The starting design was a 63-residue minibinder that stretched across a bacterial peptidyl-prolyl cis-trans isomerase.

Target: MAKAEQGDTVKVHYTGVLEDGTVFDSSKGREPLEFTLGGGDVIPGFDEGVRGMEIGEEKTVTIPCAQAYGEPREELTAKVPREDFPNEISPEPGMQLQMMLPDGQTIPVTVEDVAEDHVLLNANHPLAGQDLTFTLTLVEVKKAA

Starting binder: MKKYIKLIDKNGKIFYIPAEVWSREVLIEILMIAYRKEQPVISPEKARKLAEEMYEKMLVVPN

Computed backbone of the complex, before any changes:
Amino acid sequence: MAKAEQGDTVKVHYTGVLEDGTVFDSSKGREPLEFTLGGGDVIPGFDEGVRGMEIGEEKTVTIPCAQAYGEPREELTAKVPREDFPNEISPEPGMQLQMMLPDGQTIPVTVEDVAEDHVLLNANHPLAGQDLTFTLTLVEVKKAA
Amino acid sequence: MKKYIKLIDKNGKIFYIPAEVWSREVLIEILMIAYRKEQPVISPEKARKLAEEMYEKMLVVPN
Repeated sequence: MAKAEQGDTVKVHYTGVLEDGTVFDSSKGREPLEFTLGGGDVIPGFDEGVRGMEIGEEKTVTIPCAQAYGEPREELTAKVPREDFPNEISPEPGMQLQMMLPDGQTIPVTVEDVAEDHVLLNANHPLAGQDLTFTLTLVEVKKAA
Repeated sequence: MKKYIKLIDKNGKIFYIPAEVWSREVLIEILMIAYRKEQPVISPEKARKLAEEMYEKMLVVPN
């Protein structure tokens, strides 16, 4: 039986869920994720989870938040002086903003609080502090030469 | 020259805030997290390299 081992290139379908069962990402409906075991392109918990799987095997792994998006960090929250907010923008707690990058990508930023003299913006990832559970299905193994 | 970060609200209105509200190190971390959202299993080393490249480009001086 062929097992996925160090150096093999694998194709893996996955569904990632949060602690409350919410699906945050899935390869369902897309091509399976292709990577080389031990190649450094994926987080270690995902890599370790695939090791030893056989083609067609389904396995569930939980990746601690420290090995995923980490704990929420106060440093990623910023106080923006009220005068630096345009008057046309009426910030409210919970309001979703986006940081716009030159390549067209956006990064979500949430208005955490609105005070008389500042607006508190939170740029922590929405999944910060969350352990991630992946259900993995090994679809293909290309053995190292 | 004072640098700014470009934001967009829920209605599509673009505005700017001073970049200094976050340090360089913090902005790099925010960018690394964003690259992990796009590729949830991306390694920290790869995410950092992409984030450092983007940091050089993202700060603006408004016209």

Every structure here was predicted, and every binding outcome was inferred from those structures rather than measured.

The binder's first strand paired its backbone with the target's Q98 and M100, and W22 nestled among the target's L76, A78, M99 and L121. The first helix crossed the target's I107 and H125, the following loop hydrogen-bonded to its G40, D41 and I43, and the second helix covered its L101 and P102. Each candidate was built on, and compared with, the best design so far: the baseline.

The first candidate combined K6I and I33E. Binder K6 made a backbone hydrogen bond with target M100, and I33 leaned on target H125. The pair was predicted to be harmless, and the baseline stayed. Both contacts survived, the strand pairing presumably because it needed only backbone atoms.

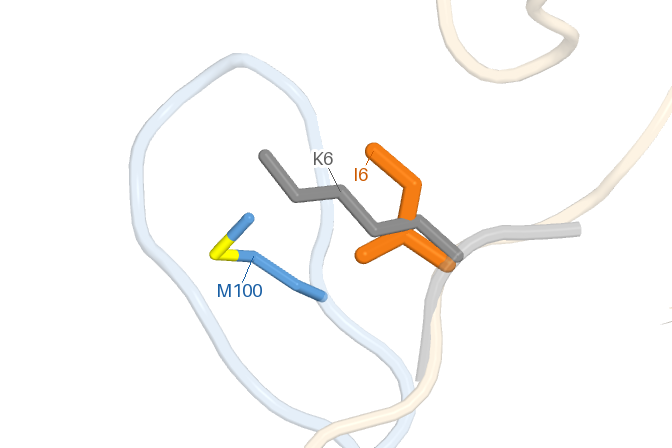
K6I beside target M100, with the old side chain gray, the new one orange and the target blue. Here and below, any dashes link polar atoms that lie close in one sampled model; the text counts only contacts that most of the models share.

Next came V21E and I42W. V21 rested on the target's A78 and V80, while I42 grazed its D41 and I43. Predicted affinity fell. The tryptophan remained peripheral, but the glutamate left A78 and sat near target D84, where like charges may have repelled.

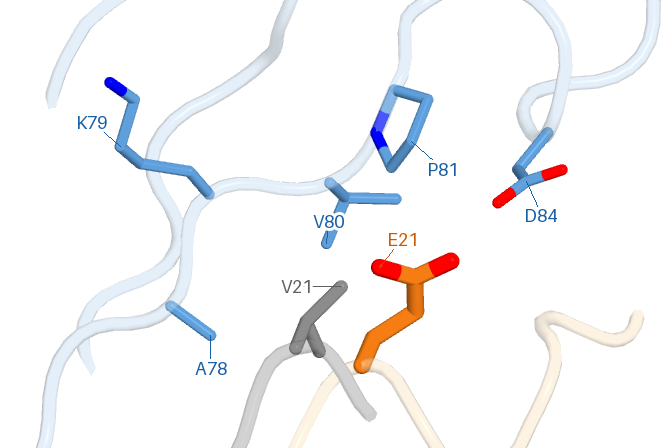
V21E with target A78, V80, P81 and D84.

I8V and Y16F altered a strand residue paired with target Q98 and a ring that skimmed target D84. Predicted affinity held steady. V8 kept the backbone bond and also touched target M100, while F16 stayed marginal, suggesting that the hydroxyl had contributed little.

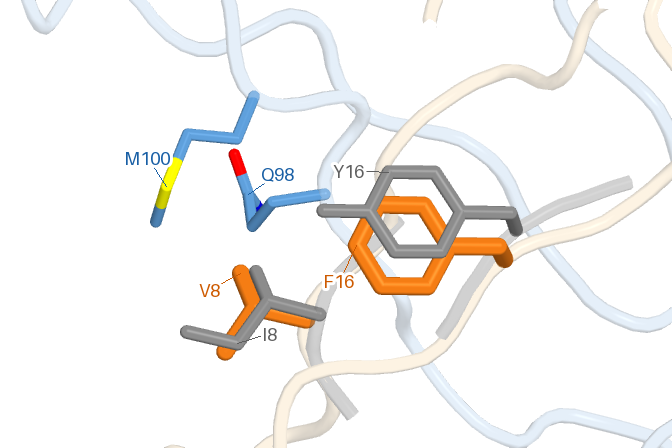
I8V and Y16F with target Q98 and M100.

K6E, K13Q and K57D replaced lysines lying against the target's M100, against its E88 and I89, and near its P102, respectively. Binding was about as likely as before, by the model. E6 held the strand pairing, Q13 kept I89 and D57 met P102, so none of these positive charges seemed essential.

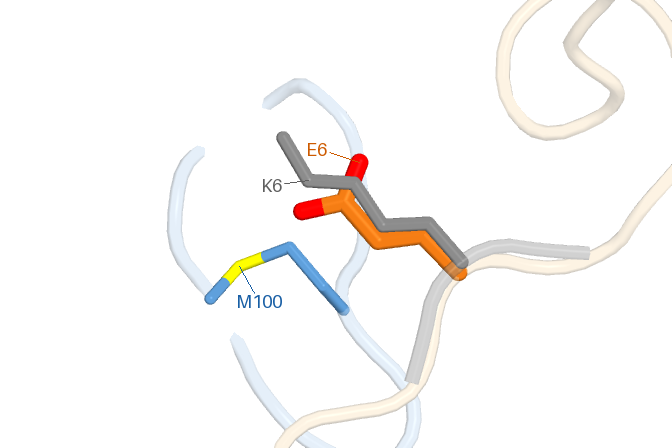
K6E beside target M100.

In the candidate carrying L7I and V26F, the original leucine had touched target M99, and the valine target E75 and L76. It underperformed in silico. I7 added target L97, and F26 spread onto the target's A78 and M99, which binder W22 also used. W22 lost its hydrogen bond to L76, hinting that the new ring crowded it.

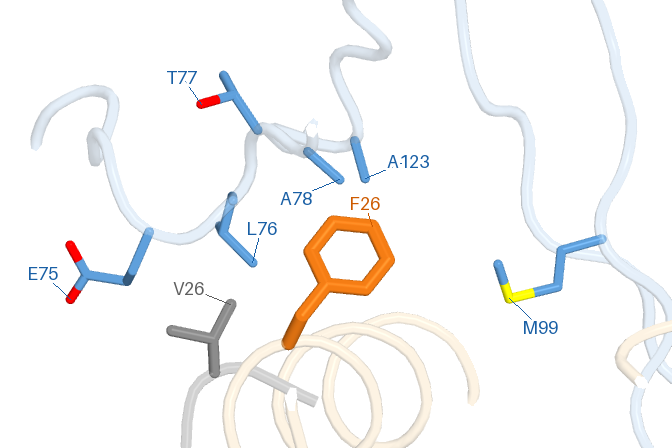
V26F with target E75, L76, A78 and M99.

W22I removed that tryptophan from its hydrophobic patch, while V41L enlarged a residue touching the target's V42 and F46. Together they were predicted to impair binding. L41 kept its contacts, but I22 reached only target A78 and had no side-chain donor for the bond to L76, making it the likelier cause.

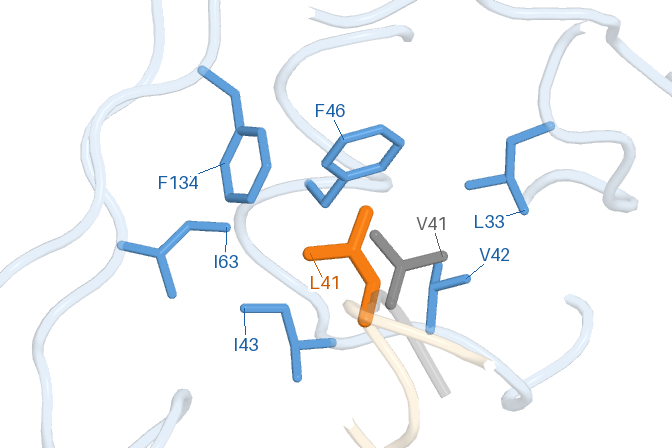
V41L with target V42, I43 and F46.

Another candidate combined I8T, Y35Q and S43K. I8 paired with target Q98, Y35 brushed target Q105, and S43 hydrogen-bonded to the target backbone at G40 and D41. The set was predicted to be harmless. T8 preserved the pairing, but K43 found no stable partner and binder R36 lost its bonds to target A68 and Y69. The contacts did not explain this tolerance.

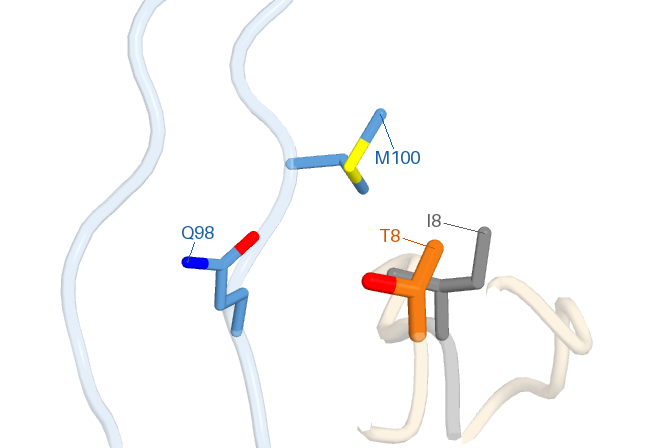
I8T with target Q98 and M100.

W22E and K57H changed the tryptophan lodged by the target's L76 and M99 and the lysine at the fringe of its P102. Predicted affinity fell sharply. The binder could not be placed reliably, leaving no new contacts to read. A charge in place of a large ring on a greasy surface was the probable problem.

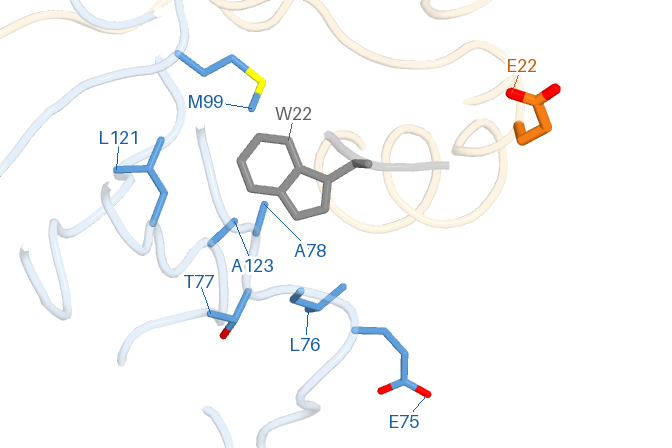
W22E laid onto the earlier design's pose, with target L76, A78, M99 and L121.

L7A, K46Y and M54A came together. L7 touched target M99, K46 lay at the edge of target D41, and M54 covered target L101, P102 and D103. This candidate was less likely to bind, by the model. A7 still reached M99, but A54 kept only P102 and Y46 had no lasting contact. Thinner hydrophobic packing may have been the cost.

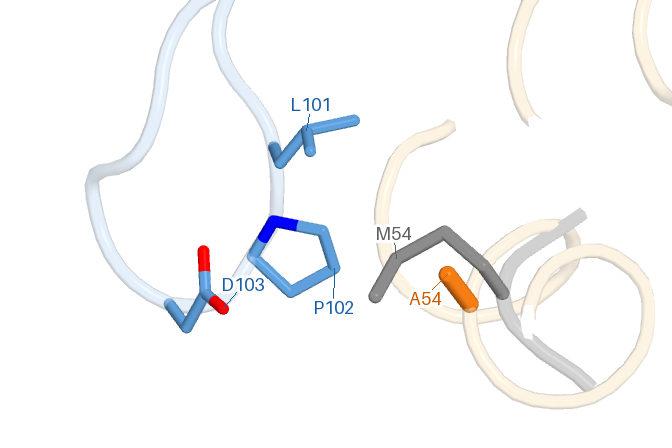
M54A with target L101, P102 and D103.

K10A trimmed a lysine that grazed target Q96, and S43Q replaced the serine bonded to target G40 and D41. The candidate matched the baseline in silico. Both new residues made only glancing contact, again suggesting that the serine's bonds were dispensable.

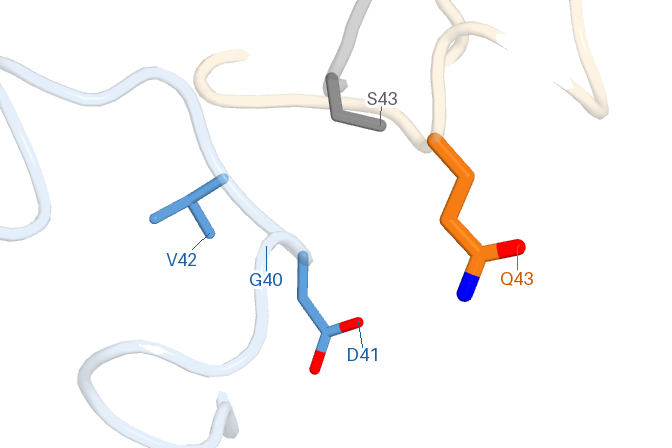
S43Q with target G40, D41 and V42.

V21Y and K57H revisited the valine on target A78 and V80 and the lysine near target P102. Predicted affinity was essentially unchanged. H57 stayed peripheral, while Y21 lay against the target's V80 and P81 and hydrogen-bonded to its D84. A neutral donor seemed to suit that acidic neighbor better than glutamate had.

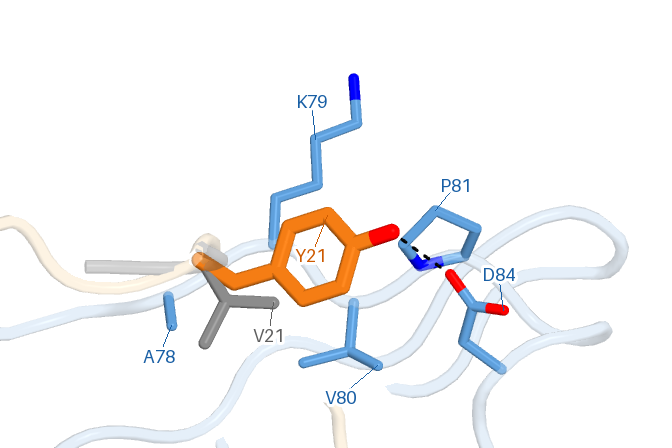
V21Y with target V80, P81 and D84.

I5L and I8M both fell in the first strand, where the isoleucines touched target M99 and Q98, respectively. The pair was predicted to improve binding and became the baseline. L5 kept M99, M8 spanned target Q98 and M100, and binder L7 shifted from M99 to target L97. The strand may have fitted more snugly, though neither swap could be credited alone.

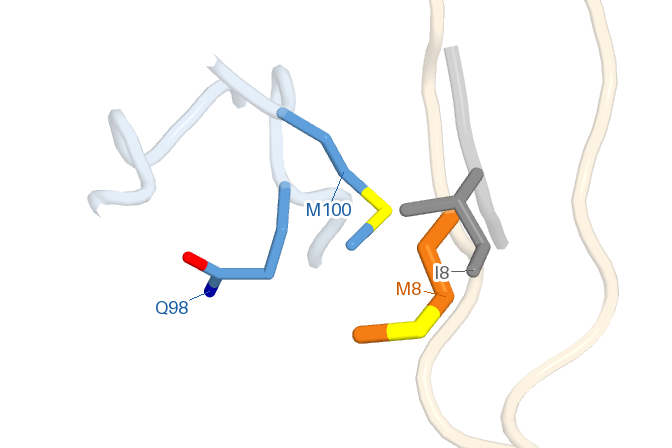
I8M with target Q98 and M100.

On this baseline, L5I restored isoleucine beside target M99, and V26F again replaced the valine on target E75 and L76. The combination was predicted to be harmful. I5 kept M99, and F26 touched the target's L76, T77 and A123. Binder W22 once more lost its bond to L76, strengthening the case for crowding.

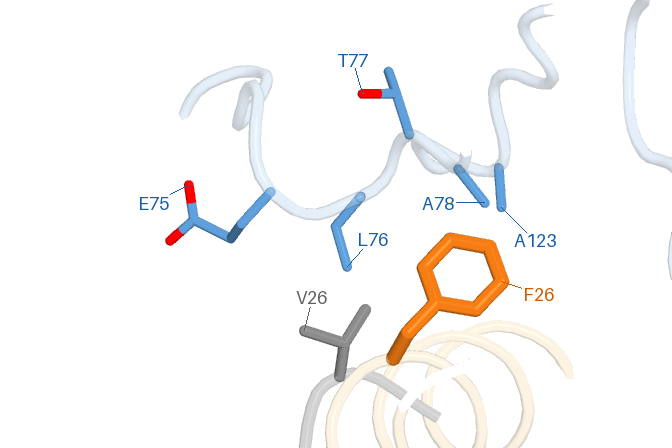
V26F with target E75, L76, T77 and A123.

V26M changed the same valine, alongside V41Y at a position touching the target's V42, F46 and F134. Predicted affinity stayed level, and neither was kept. M26 retained the valine's contacts, perhaps flexing where phenylalanine could not. Y41 kept F46 and its backbone bond to target I43, trading the others for target Y14 and L33.

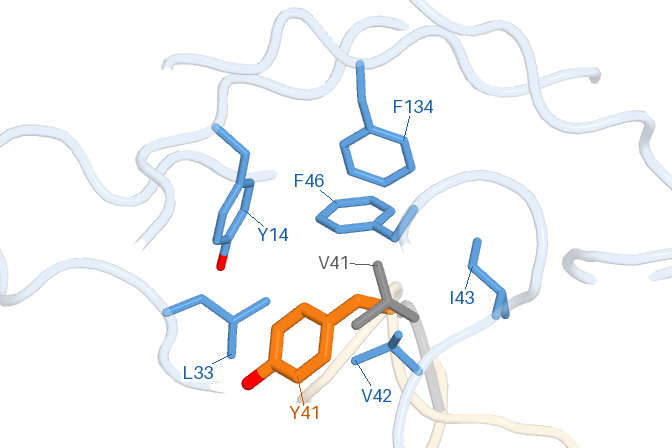
V41Y with target Y14, L33, I43 and F46.

V26A and V41A shortened those same valines, by target L76 and F46 respectively. This candidate outperformed the baseline in silico and replaced it. A26 scarcely reached the target, A41 kept F46 and the I43 bond, and binder W22 gained a hydrogen bond to the backbone of target T77. A smaller neighbor may have let the tryptophan settle, though the swaps were not tested apart.

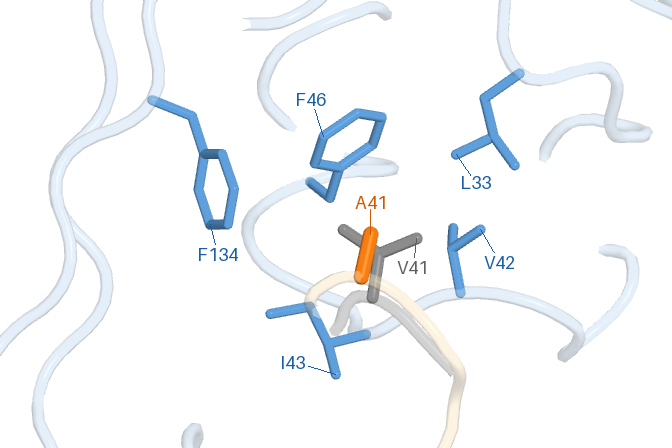
V41A with target V42, I43, F46 and F134.

R36Y and P40S followed. R36 hydrogen-bonded to the target's A68 and Y69, and P40 sat against its F24 and D25. Predicted affinity rose, and both swaps were carried forward. Y36 lay against target Y69 and H125, while S40 kept the proline's contacts and added hydrogen bonds to D25 and, through its backbone, Y69. Aromatic packing, the new bonds or both could have been responsible.

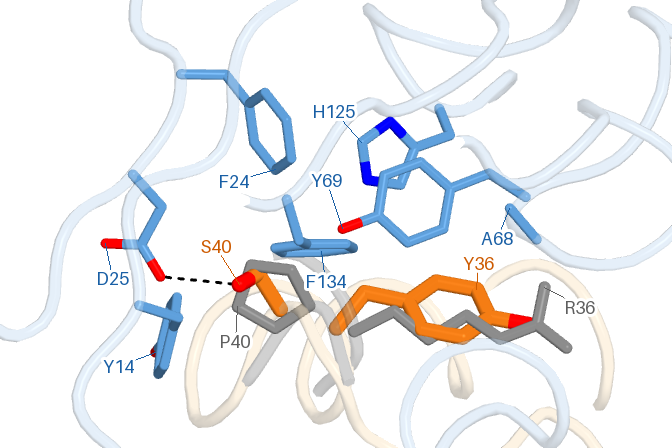
P40S and R36Y with target F24, D25, Y69 and H125.

L7F enlarged the leucine on target L97, and K49E reversed a charge with no regular target partner. The result was much less likely to bind, by the model. F7 reached target M99 and V109, and E49 remained unengaged. Elsewhere, binder Q39 lost a hydrogen bond to target Y14, and binder K46 a salt bridge to target D41. Either the charge or the ring's fit in these surroundings might have disturbed them.

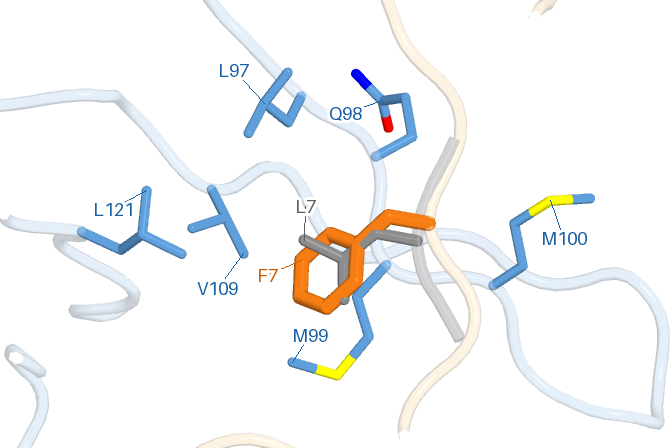
L7F with target L97, M99 and V109.

K37L and V61P replaced a lysine bonded to the backbone of target T106 and a valine with no consistent contact. They were predicted to impair binding. P61 stayed uninvolved, and L37 touched target H125 but could not supply the lysine's bond. That loss, along with binder Q39's bond to target Y14, plausibly mattered.

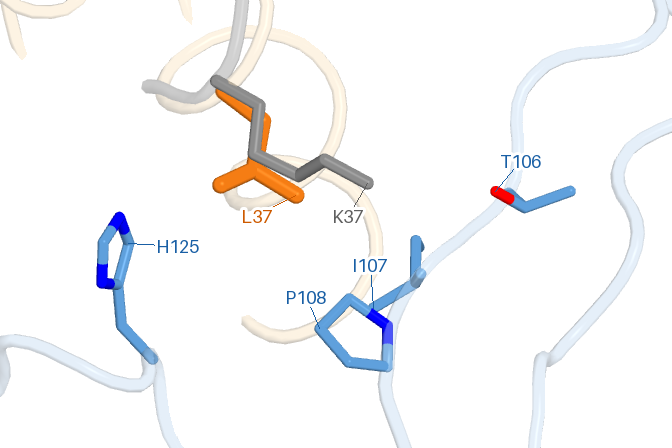
K37L with target T106 and H125.

K6R, L7F and L31A changed residues touching the target's M100, L97 and L101, respectively. The set was predicted to be helpful and became the baseline. R6 kept the strand pairing, F7 again reached target M99 and V109, and A31 only brushed target I107. Since phenylalanine had fared badly alongside K49E, context appeared important: shrinking L31 may have made room for the ring, or keeping K49 may have made the difference.

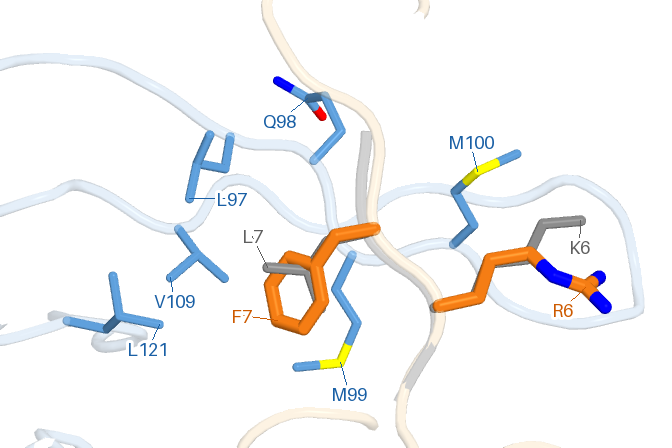
L7F and K6R with target L97, M99, M100 and V109.

That candidate was the best overall, with a confidently modelled interface, and it far outperformed the start in silico. It carried I5L, K6R, L7F, I8M, V26A, L31A, R36Y, P40S and V41A.

Final binder: MKKYLRFMDKNGKIFYIPAEVWSREALIEIAMIAYYKEQSAISPEKARKLAEEMYEKMLVVPN

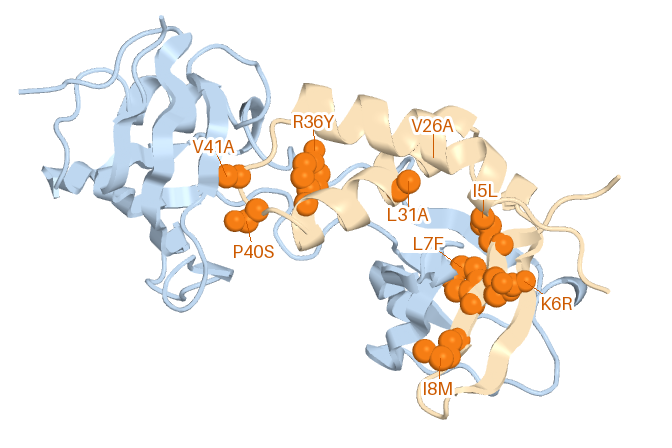
The final complex, with the target pale blue, the binder pale orange and side chains that differ from the start as orange spheres.

For this target, the predictions favored a strand pairing with its Q98 and M100 through binder positions 6 and 8, where varied side chains were tolerated. Hydrophobic residues at binder positions 5, 7, 30, 54 and 58 covered the target surface around M99, L101 and I107. Tryptophan at 22 looked like the main anchor, offering both a broad ring and a donor for the target backbone, and it fared best with a small residue at 26. Farther along the binder, the preferred combination was tyrosine at 36 against target Y69 and H125, lysine at 37 bonding to target T106, serine at 40 bonding to target D25, and alanine at 41 pairing with target I43.

The changes to avoid, each seen only alongside other swaps, were replacing W22, or giving the binder phenylalanine at 26, an acid at 21 or 49, leucine at 37, or alanines at 7 and 54. Phenylalanine at 7 was favored only in the company of R6 and A31, with K49 intact.